# Interface swaps in a nanobody against a polymerase beta nucleotidyltransferase domain-containing protein

The target is a polymerase beta nucleotidyltransferase domain-containing protein from Gammaproteobacteria.

Target sequence: MDCGLNERVIRQIQQVMAENPEIGKAILYGSRAKGNYRNGSDIDLTLIADNEASLILDSIYQLDEQLDALFLPYSFDLSILSEIDNSNLVQHIQRVGVVFYQKISKNSVEIS

Starting nanobody, numbered sequentially rather than by an antibody scheme: EVQLVESGGGLVQAGGSLRLSCVASGIDLLSQIMAWYRQPPGNERDWVATIVDDSTIYADSVKGRFTVSRDNAKNTLYLQMNSLEPEDTATYYCWDLDLRIWGQGTLVTVSS

This is the structural model for those sequences.
């Protein structure tokens, strides 16, 4: 993914998300998803709950605290996709969004 | 075996400068997310600075006075500390975020 982030940075963020079982998927959007980012650009991520889980505001606060504790030289803008009221933003995410993190199902078997 | 060894600490007068080194063995520092932390006497270990690729970020308390750099040929991380203040007195540690390992630390004492 060409979002202006080092592979190790991406893995560190993904590892933090994996520590939160309620997160099923994270979608990167904004300038980093479009490829027109600058050095100071935020990392814009919107979250989708795992199938049988729920995401609440505390889920976002906990994730933000965990990401801040990495002390990486980036700022995060976190949201829950189902909670976004702005239809233009939802359409932007649908148009340019890229899967940043996808939870691996424990029962994912490709052979039938 | 991966090791991080700090050196360069010592006694220095307020307003002075020191350069700390962190020499890595068993791993290439260039490929890692590296940080400096410090532990003042009787206190918790505090984050000082992080470097990933060419990007750096500093704690507010050291911005403009401390600079992180690397020497790839020597596999060494540096912390240049200028305009030192008594509150900079601490044991300084380098940290590899990817491996979650610390060096042994080097003591910096700043006298008035």
């Amino acid at each position: 993914m060409d979002c202006g982030l080092n592979e190790r940075v991406i893995r560190q963020i993904q590892q933090v998300m994996a520590e939160n079982p309620e997160i099923g998927k994270a979608i990167l959007y904004g300038s980093r998803a479009k490829g027109n980012y600058r050095n100071g650009s935020d990392i814009d991520l919107t979250l989708i709950a795992d199938n049988e889980a729920s995401l609440i505001l505390d889920s976002i606060y906990q994730l933000d605290e965990q990401l801040d504790a990495l002390f990486l030289p980036y700022s995060f803008d976190l949201s829950i996709l189902s909670e976004i009221d702005n239809s233009n933003l939802v359409q932007h995410i649908q148009r340019v969004g890229v899967v940043f993190y996808q939870k691996i199902s424990k029962n994912s078997v490709e052979i039938s | 075996e991966v090791q991080l060894v700090e050196s360069g600490g010592g006694l220095v007068q307020a307003g002075g400068s020191l350069r700390l080194s962190c020499v890595a063995s068993g791993i290439d520092l260039l490929s890692q997310i590296m940080a400096w932390y410090r532990q003042p006497p009787g206190n918790e270990r505090d984050w000082v600075a992080t470097i990933v690729d060419d990007s750096t970020i500093y704690a507010d308390s050291v911005k403009g006075r401390f600079t992180v750099s690397r020497d790839n040929a020597k596999n060494t991380l540096y912390l240049q500390m200028n305009s030192l203040e008594p509150e900079d007195t601490a044991t300084y540690y380098c940290w590899d975020l990817d491996l979650r390992i610390w060096g042994q630390g080097t003591l910096v004492t700043v006298s008035s």

All structures and binding outcomes here are predictions, with no experimental measurements behind them.

## 1. Mutant S31T

According to the prediction, the S31T mutant binds about as well as the starting design, which remains the running best. Binder position 31, in CDR1, makes a backbone hydrogen bond to target R8 with either residue, so threonine's extra methyl group seems to add little.

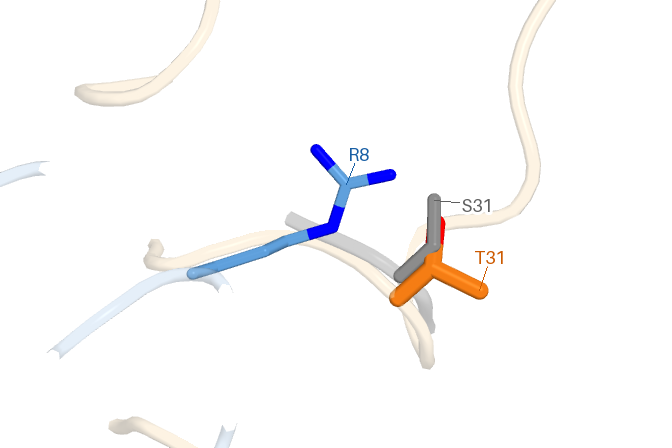
S31T beside target R8, with the old side chain in gray, the new one in orange and the target in blue. Only one of the repeated predictions is pictured each time, with dashes for its possible hydrogen bonds; the text goes by what most predictions agree on, which may be fewer bonds.

## 2. Mutant S31P+R100K

Carrying S31P+R100K, the modelled complex appears far less stable than the running best. Binder S31 and CDR3 residue R100 originally hydrogen-bond to target R8 and Q12, respectively, but the mutant cannot be placed reliably. Proline may distort CDR1, or the shorter lysine may miss Q12.

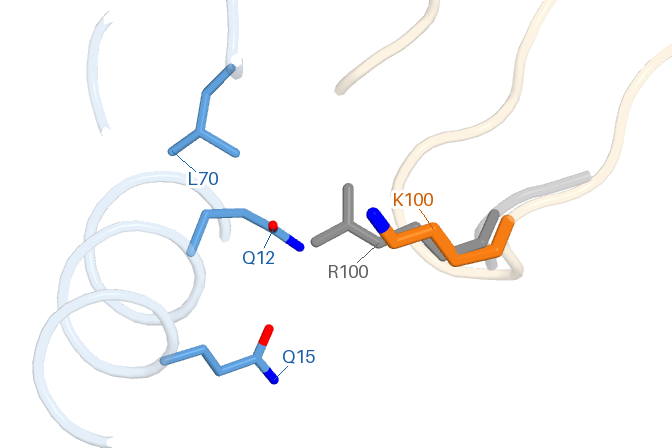
R100K laid onto the earlier design's pose, near target Q12, Q15 and L70.

## 3. Mutant T50I+V52M

With T50I+V52M in CDR2, the binder's predicted affinity falls sharply. In the running best, binder T50 hydrogen-bonds to the backbone of target F71, while binder V52 rests against target N6, V9 and P73. The mutant has no dependable binding geometry, perhaps because isoleucine lacks the hydroxyl or methionine is too long.

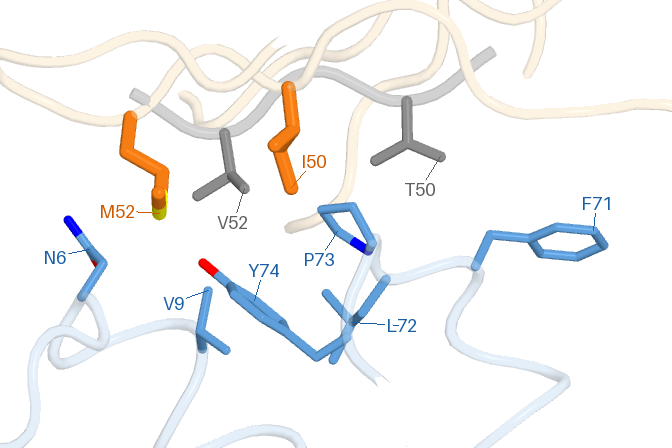
T50I+V52M among target N6, V9 and F71 to Y74.

## 4. Mutant S31D+R100G

S31D+R100G is expected to improve binding, and the mutant becomes the running best. The backbone hydrogen bond at binder position 31 moves from target R8 to N6, and glycine at 100 gives up the bond to target Q12. Elsewhere, binder V52 gains contact with target Y74, and binder D53 stops packing against target N6.

Adding an acid and removing an arginine may suit the positive charge around target R8, although neither swap is tested alone.

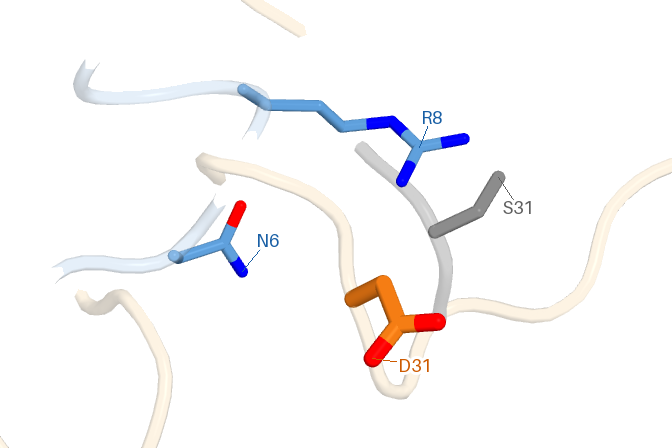
S31D beside target N6 and R8.

## 5. Mutant D31W+L97I

The D31W+L97I mutant is predicted to be a worse binder than the running best. Binder W31 makes backbone hydrogen bonds to target R8 as well as N6, CDR3 position 97 shifts from target Q12 to L70, and binder I57 gains contact with target L72. However, binder D98 loses its salt bridge to target R8. That loss, together with removal of the acid at 31, may outweigh the added contacts.

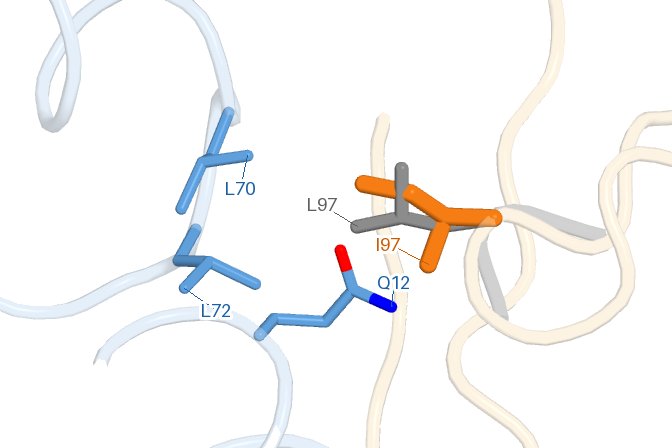
L97I near target Q12, L70 and L72.

## 6. Mutant Q32R+S55N

The Q32R+S55N mutant's computed affinity rises above that of the running best, and both swaps are carried forward. In CDR2, N55 keeps serine's contact with target P73, adds packing against target Y74 and hydrogen-bonds to target N39 and Y74. In CDR1, R32 still lies against target R8 but trades a hydrogen bond for an encounter between like charges. Binder D53 regains packing on target N6, while binder V52 and D98 lose theirs on target Y74 and R8, respectively.

The asparagine's new bonds offer a plausible explanation, but the two contributions cannot be separated.

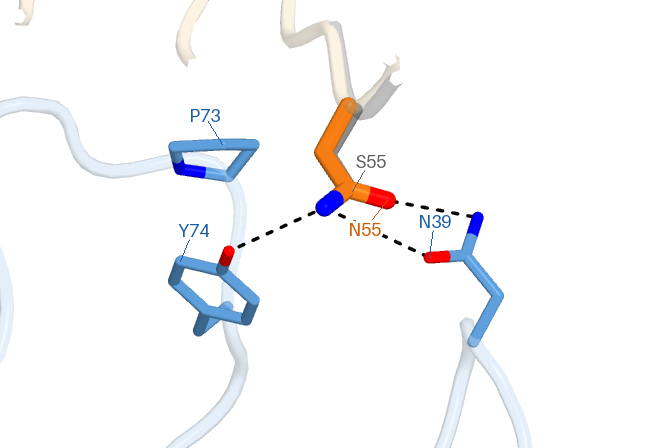
S55N with target N39, P73 and Y74.

## 7. Mutant T50P+L97I

According to the prediction, the T50P+L97I mutant binds far worse than the running best. No reliable pose emerges. Proline removes the hydroxyl available to the backbone of target F71 and may disturb the binder's strand, while isoleucine could alter how binder position 97 meets target Q12.

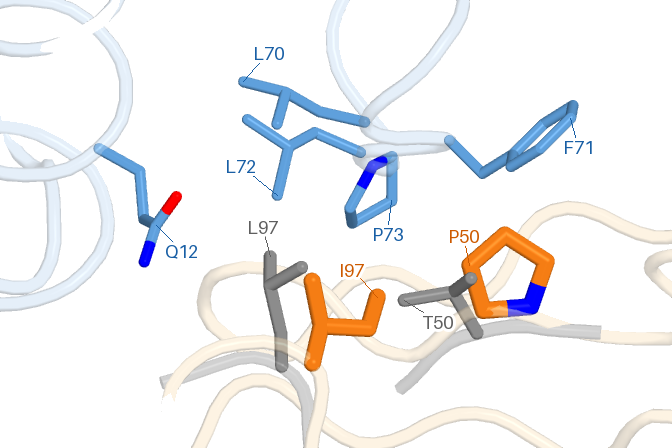
T50P+L97I laid onto the earlier design's pose, near target Q12 and L70 to P73.

## 8. Mutant I57F

Carrying I57F, the complex appears much less stable in the model than the running best. Binder I57, in CDR2, sits against target P73, whereas the mutant's placement is uncertain. Because this swap is made alone, it suggests that the site has little room for an aromatic ring.

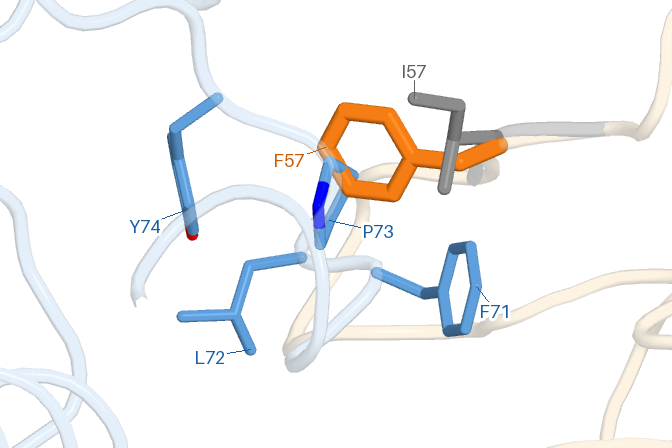
I57F superimposed on the earlier design's pose, beside target F71 to Y74.

## 9. Mutant I33L+D98T

When the binder is modified by I33L+D98T, its predicted affinity drops steeply. In the running best, CDR1 residue I33 nestles against target R8, V9 and L72. CDR3 residue D98 forms salt bridges with target R8 and R11 and a hydrogen bond with target Q12. The mutant's contacts are unresolved, but either altered branching at 33 or lost charge at 98 could be responsible.

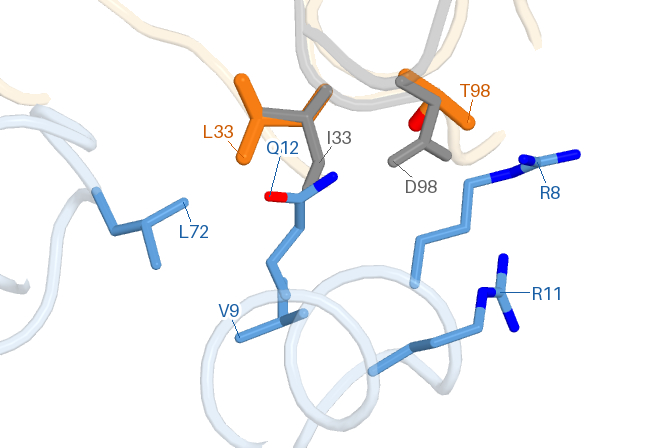
I33L+D98T laid onto the earlier design's pose, with target R8, V9, R11, Q12 and L72.

## 10. Mutant T50S+D98N

T50S+D98N is expected to weaken binding greatly. Although both swaps are conservative, no convincing complex results. Serine retains a hydroxyl for the backbone of target F71 but lacks threonine's methyl group. Asparagine resembles aspartate in shape yet cannot form salt bridges with target R8 and R11. Either loss may matter.

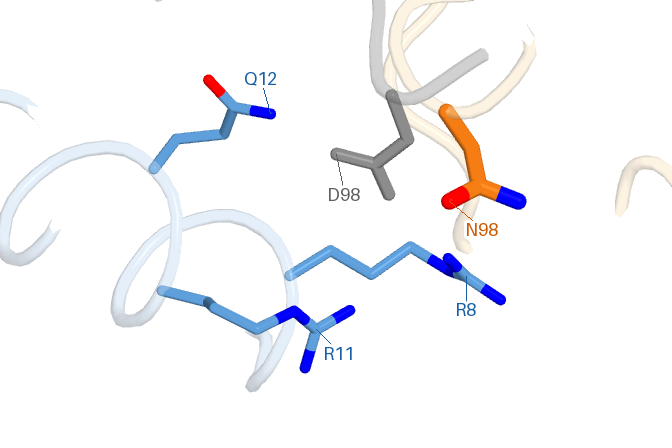
D98N superimposed on the earlier design's pose, near target R8, R11 and Q12.

## 11. Mutant I57T

The I57T mutant is predicted to be a better binder than the running best and replaces it. Both residues touch target P73, so the contacts do not explain the gain. A smaller, more polar side chain may suit this position, consistent with the result for phenylalanine.

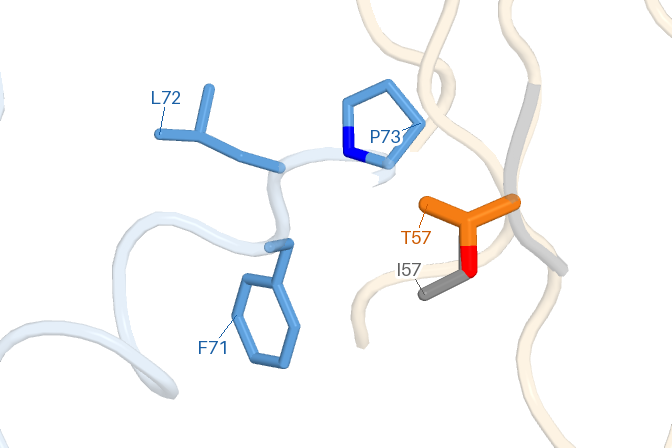
I57T beside target F71, L72 and P73.

## 12. Mutant D31N+I33V

The D31N+I33V mutant's computed affinity sinks far below that of the running best. By this stage, binder D31 packs against target R8 and forms a salt bridge with it. Asparagine keeps only the backbone hydrogen bond to target N6. The shorter valine at 33 merely grazes target R8, V9 and L72. Lost charge pairing and looser packing may both contribute, and a new contact between binder V52 and target Y74 does not compensate.

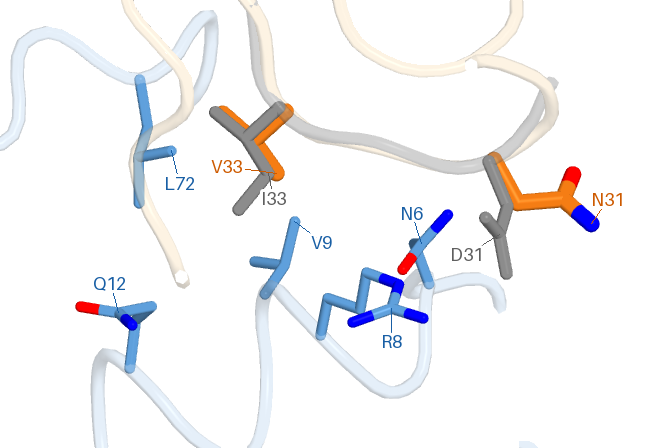
D31N+I33V with target N6, R8, V9, Q12 and L72.

## 13. Mutant N55D+D98Y

According to the prediction, the N55D+D98Y mutant binds much worse than the running best. Its pose is too uncertain to assign contacts. Aspartate at 55 lacks the amide donor that may serve the bonds to target N39 and Y74, and tyrosine at 98 replaces the acid facing target R8 and R11 with a neutral ring.

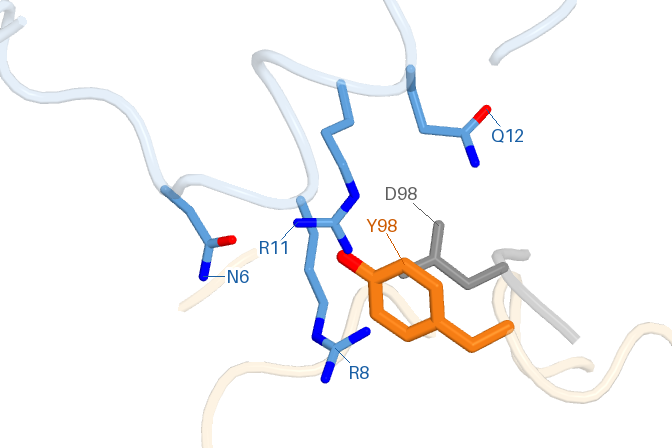
D98Y laid onto the earlier design's pose, near target N6, R8, R11 and Q12.

## 14. Mutant I33M

Carrying I33M, the modelled complex appears far less stable than the running best. Methionine still touches target R8 and V9 but reaches Q12 instead of L72. Binder V52 also loses contact with target N6 and V9, as does binder L97 with target Q12. The longer, unbranched chain seems to unsettle the neighbouring packing.

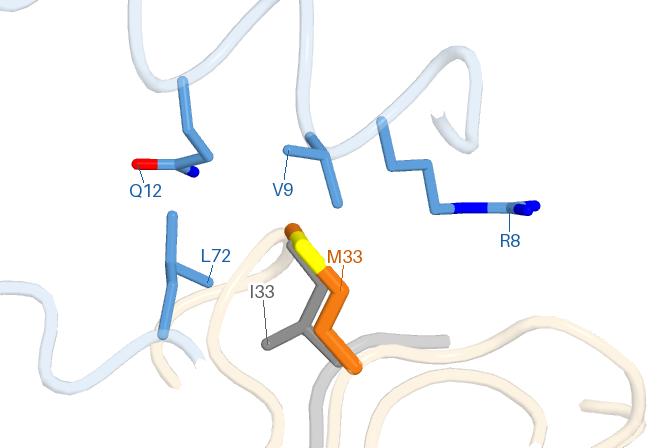
I33M among target R8, V9, Q12 and L72.

## 15. Mutant D98W

With D98W as its only swap, the binder's predicted affinity falls sharply. No trustworthy pose is found. Tryptophan cannot reproduce aspartate's salt bridges to target R8 and R11, and its bulk may also crowd the helix around target Q12.

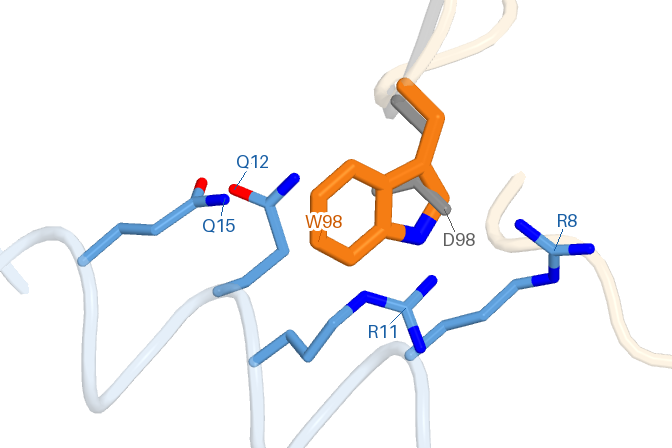
D98W superimposed on the earlier design's pose, beside target R8, R11, Q12 and Q15.

## 16. Mutant T57N

T57N is expected to leave binding about as it is, so the running best keeps T57. Asparagine preserves the contact with target P73 and adds hydrogen bonds to the backbone of target F71 and L72. These bonds may only repay the cost of stripping water from the polar groups.

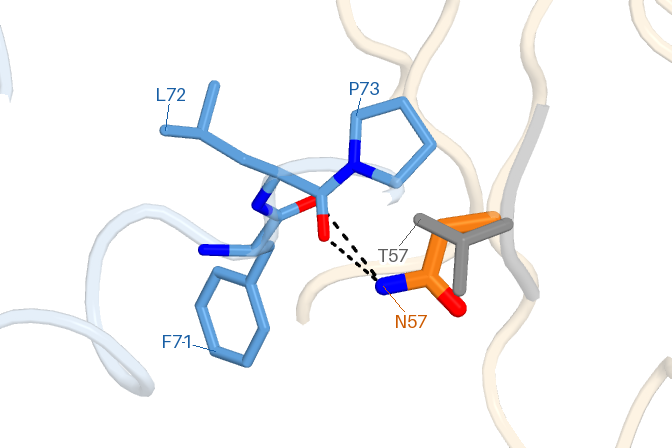
T57N beside target F71, L72 and P73.

## 17. Mutant D31E+D53T

The D31E+D53T mutant is predicted to be a far worse binder than the running best. Before the swaps, binder D31 engages target N6 and R8, while CDR2 residue D53 packs against and hydrogen-bonds to target N6. The mutant cannot be positioned with confidence. Glutamate may hold its charge too far out, or threonine may fail to replace the carboxylate at 53.

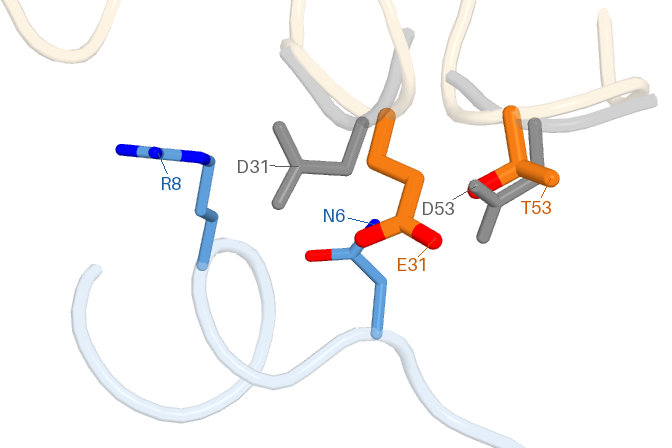
D31E+D53T laid onto the earlier design's pose, with target N6 and R8.

## Final design and target preferences

The best design overall is mutant 11, which carries S31D+Q32R+S55N+I57T+R100G. It is predicted to bind far better than the starting nanobody, and its interface is modelled with confidence.

Final sequence: EVQLVESGGGLVQAGGSLRLSCVASGIDLLDRIMAWYRQPPGNERDWVATIVDDNTTYADSVKGRFTVSRDNAKNTLYLQMNSLEPEDTATYYCWDLDLGIWGQGTLVTVSS

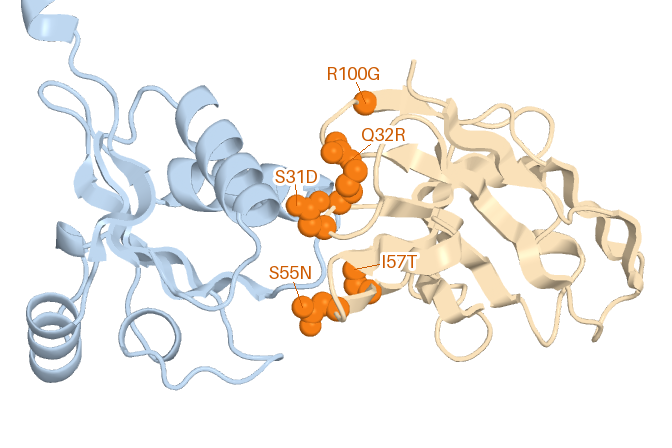
The whole final complex, with the target in pale blue, the binder in pale orange and side chains that differ from the start as orange spheres.

At the target helix bearing R8, R11 and Q12, the predictions favor aspartates at binder positions 31 and 98, which pair with the arginines. They also favor isoleucine at 33, spanning target R8, V9 and L72, while binder L97 rests against target Q12.

Along the target loop from F71 to Y74, the favored binder keeps framework W47 and the hydroxyl-bearing T50 against target F71. It places asparagine at 55 to reach target N39 and Y74, and a small polar residue, threonine or asparagine, at 57. The binder's compact V52 and acidic D53 cover target N6.

The predictions argue most directly against methionine at 33, phenylalanine at 57 and tryptophan at 98. Paired swaps also suggest avoiding loss of charge at 31 or 98 and even conservative changes at 33 or 50, although they leave the individual causes open.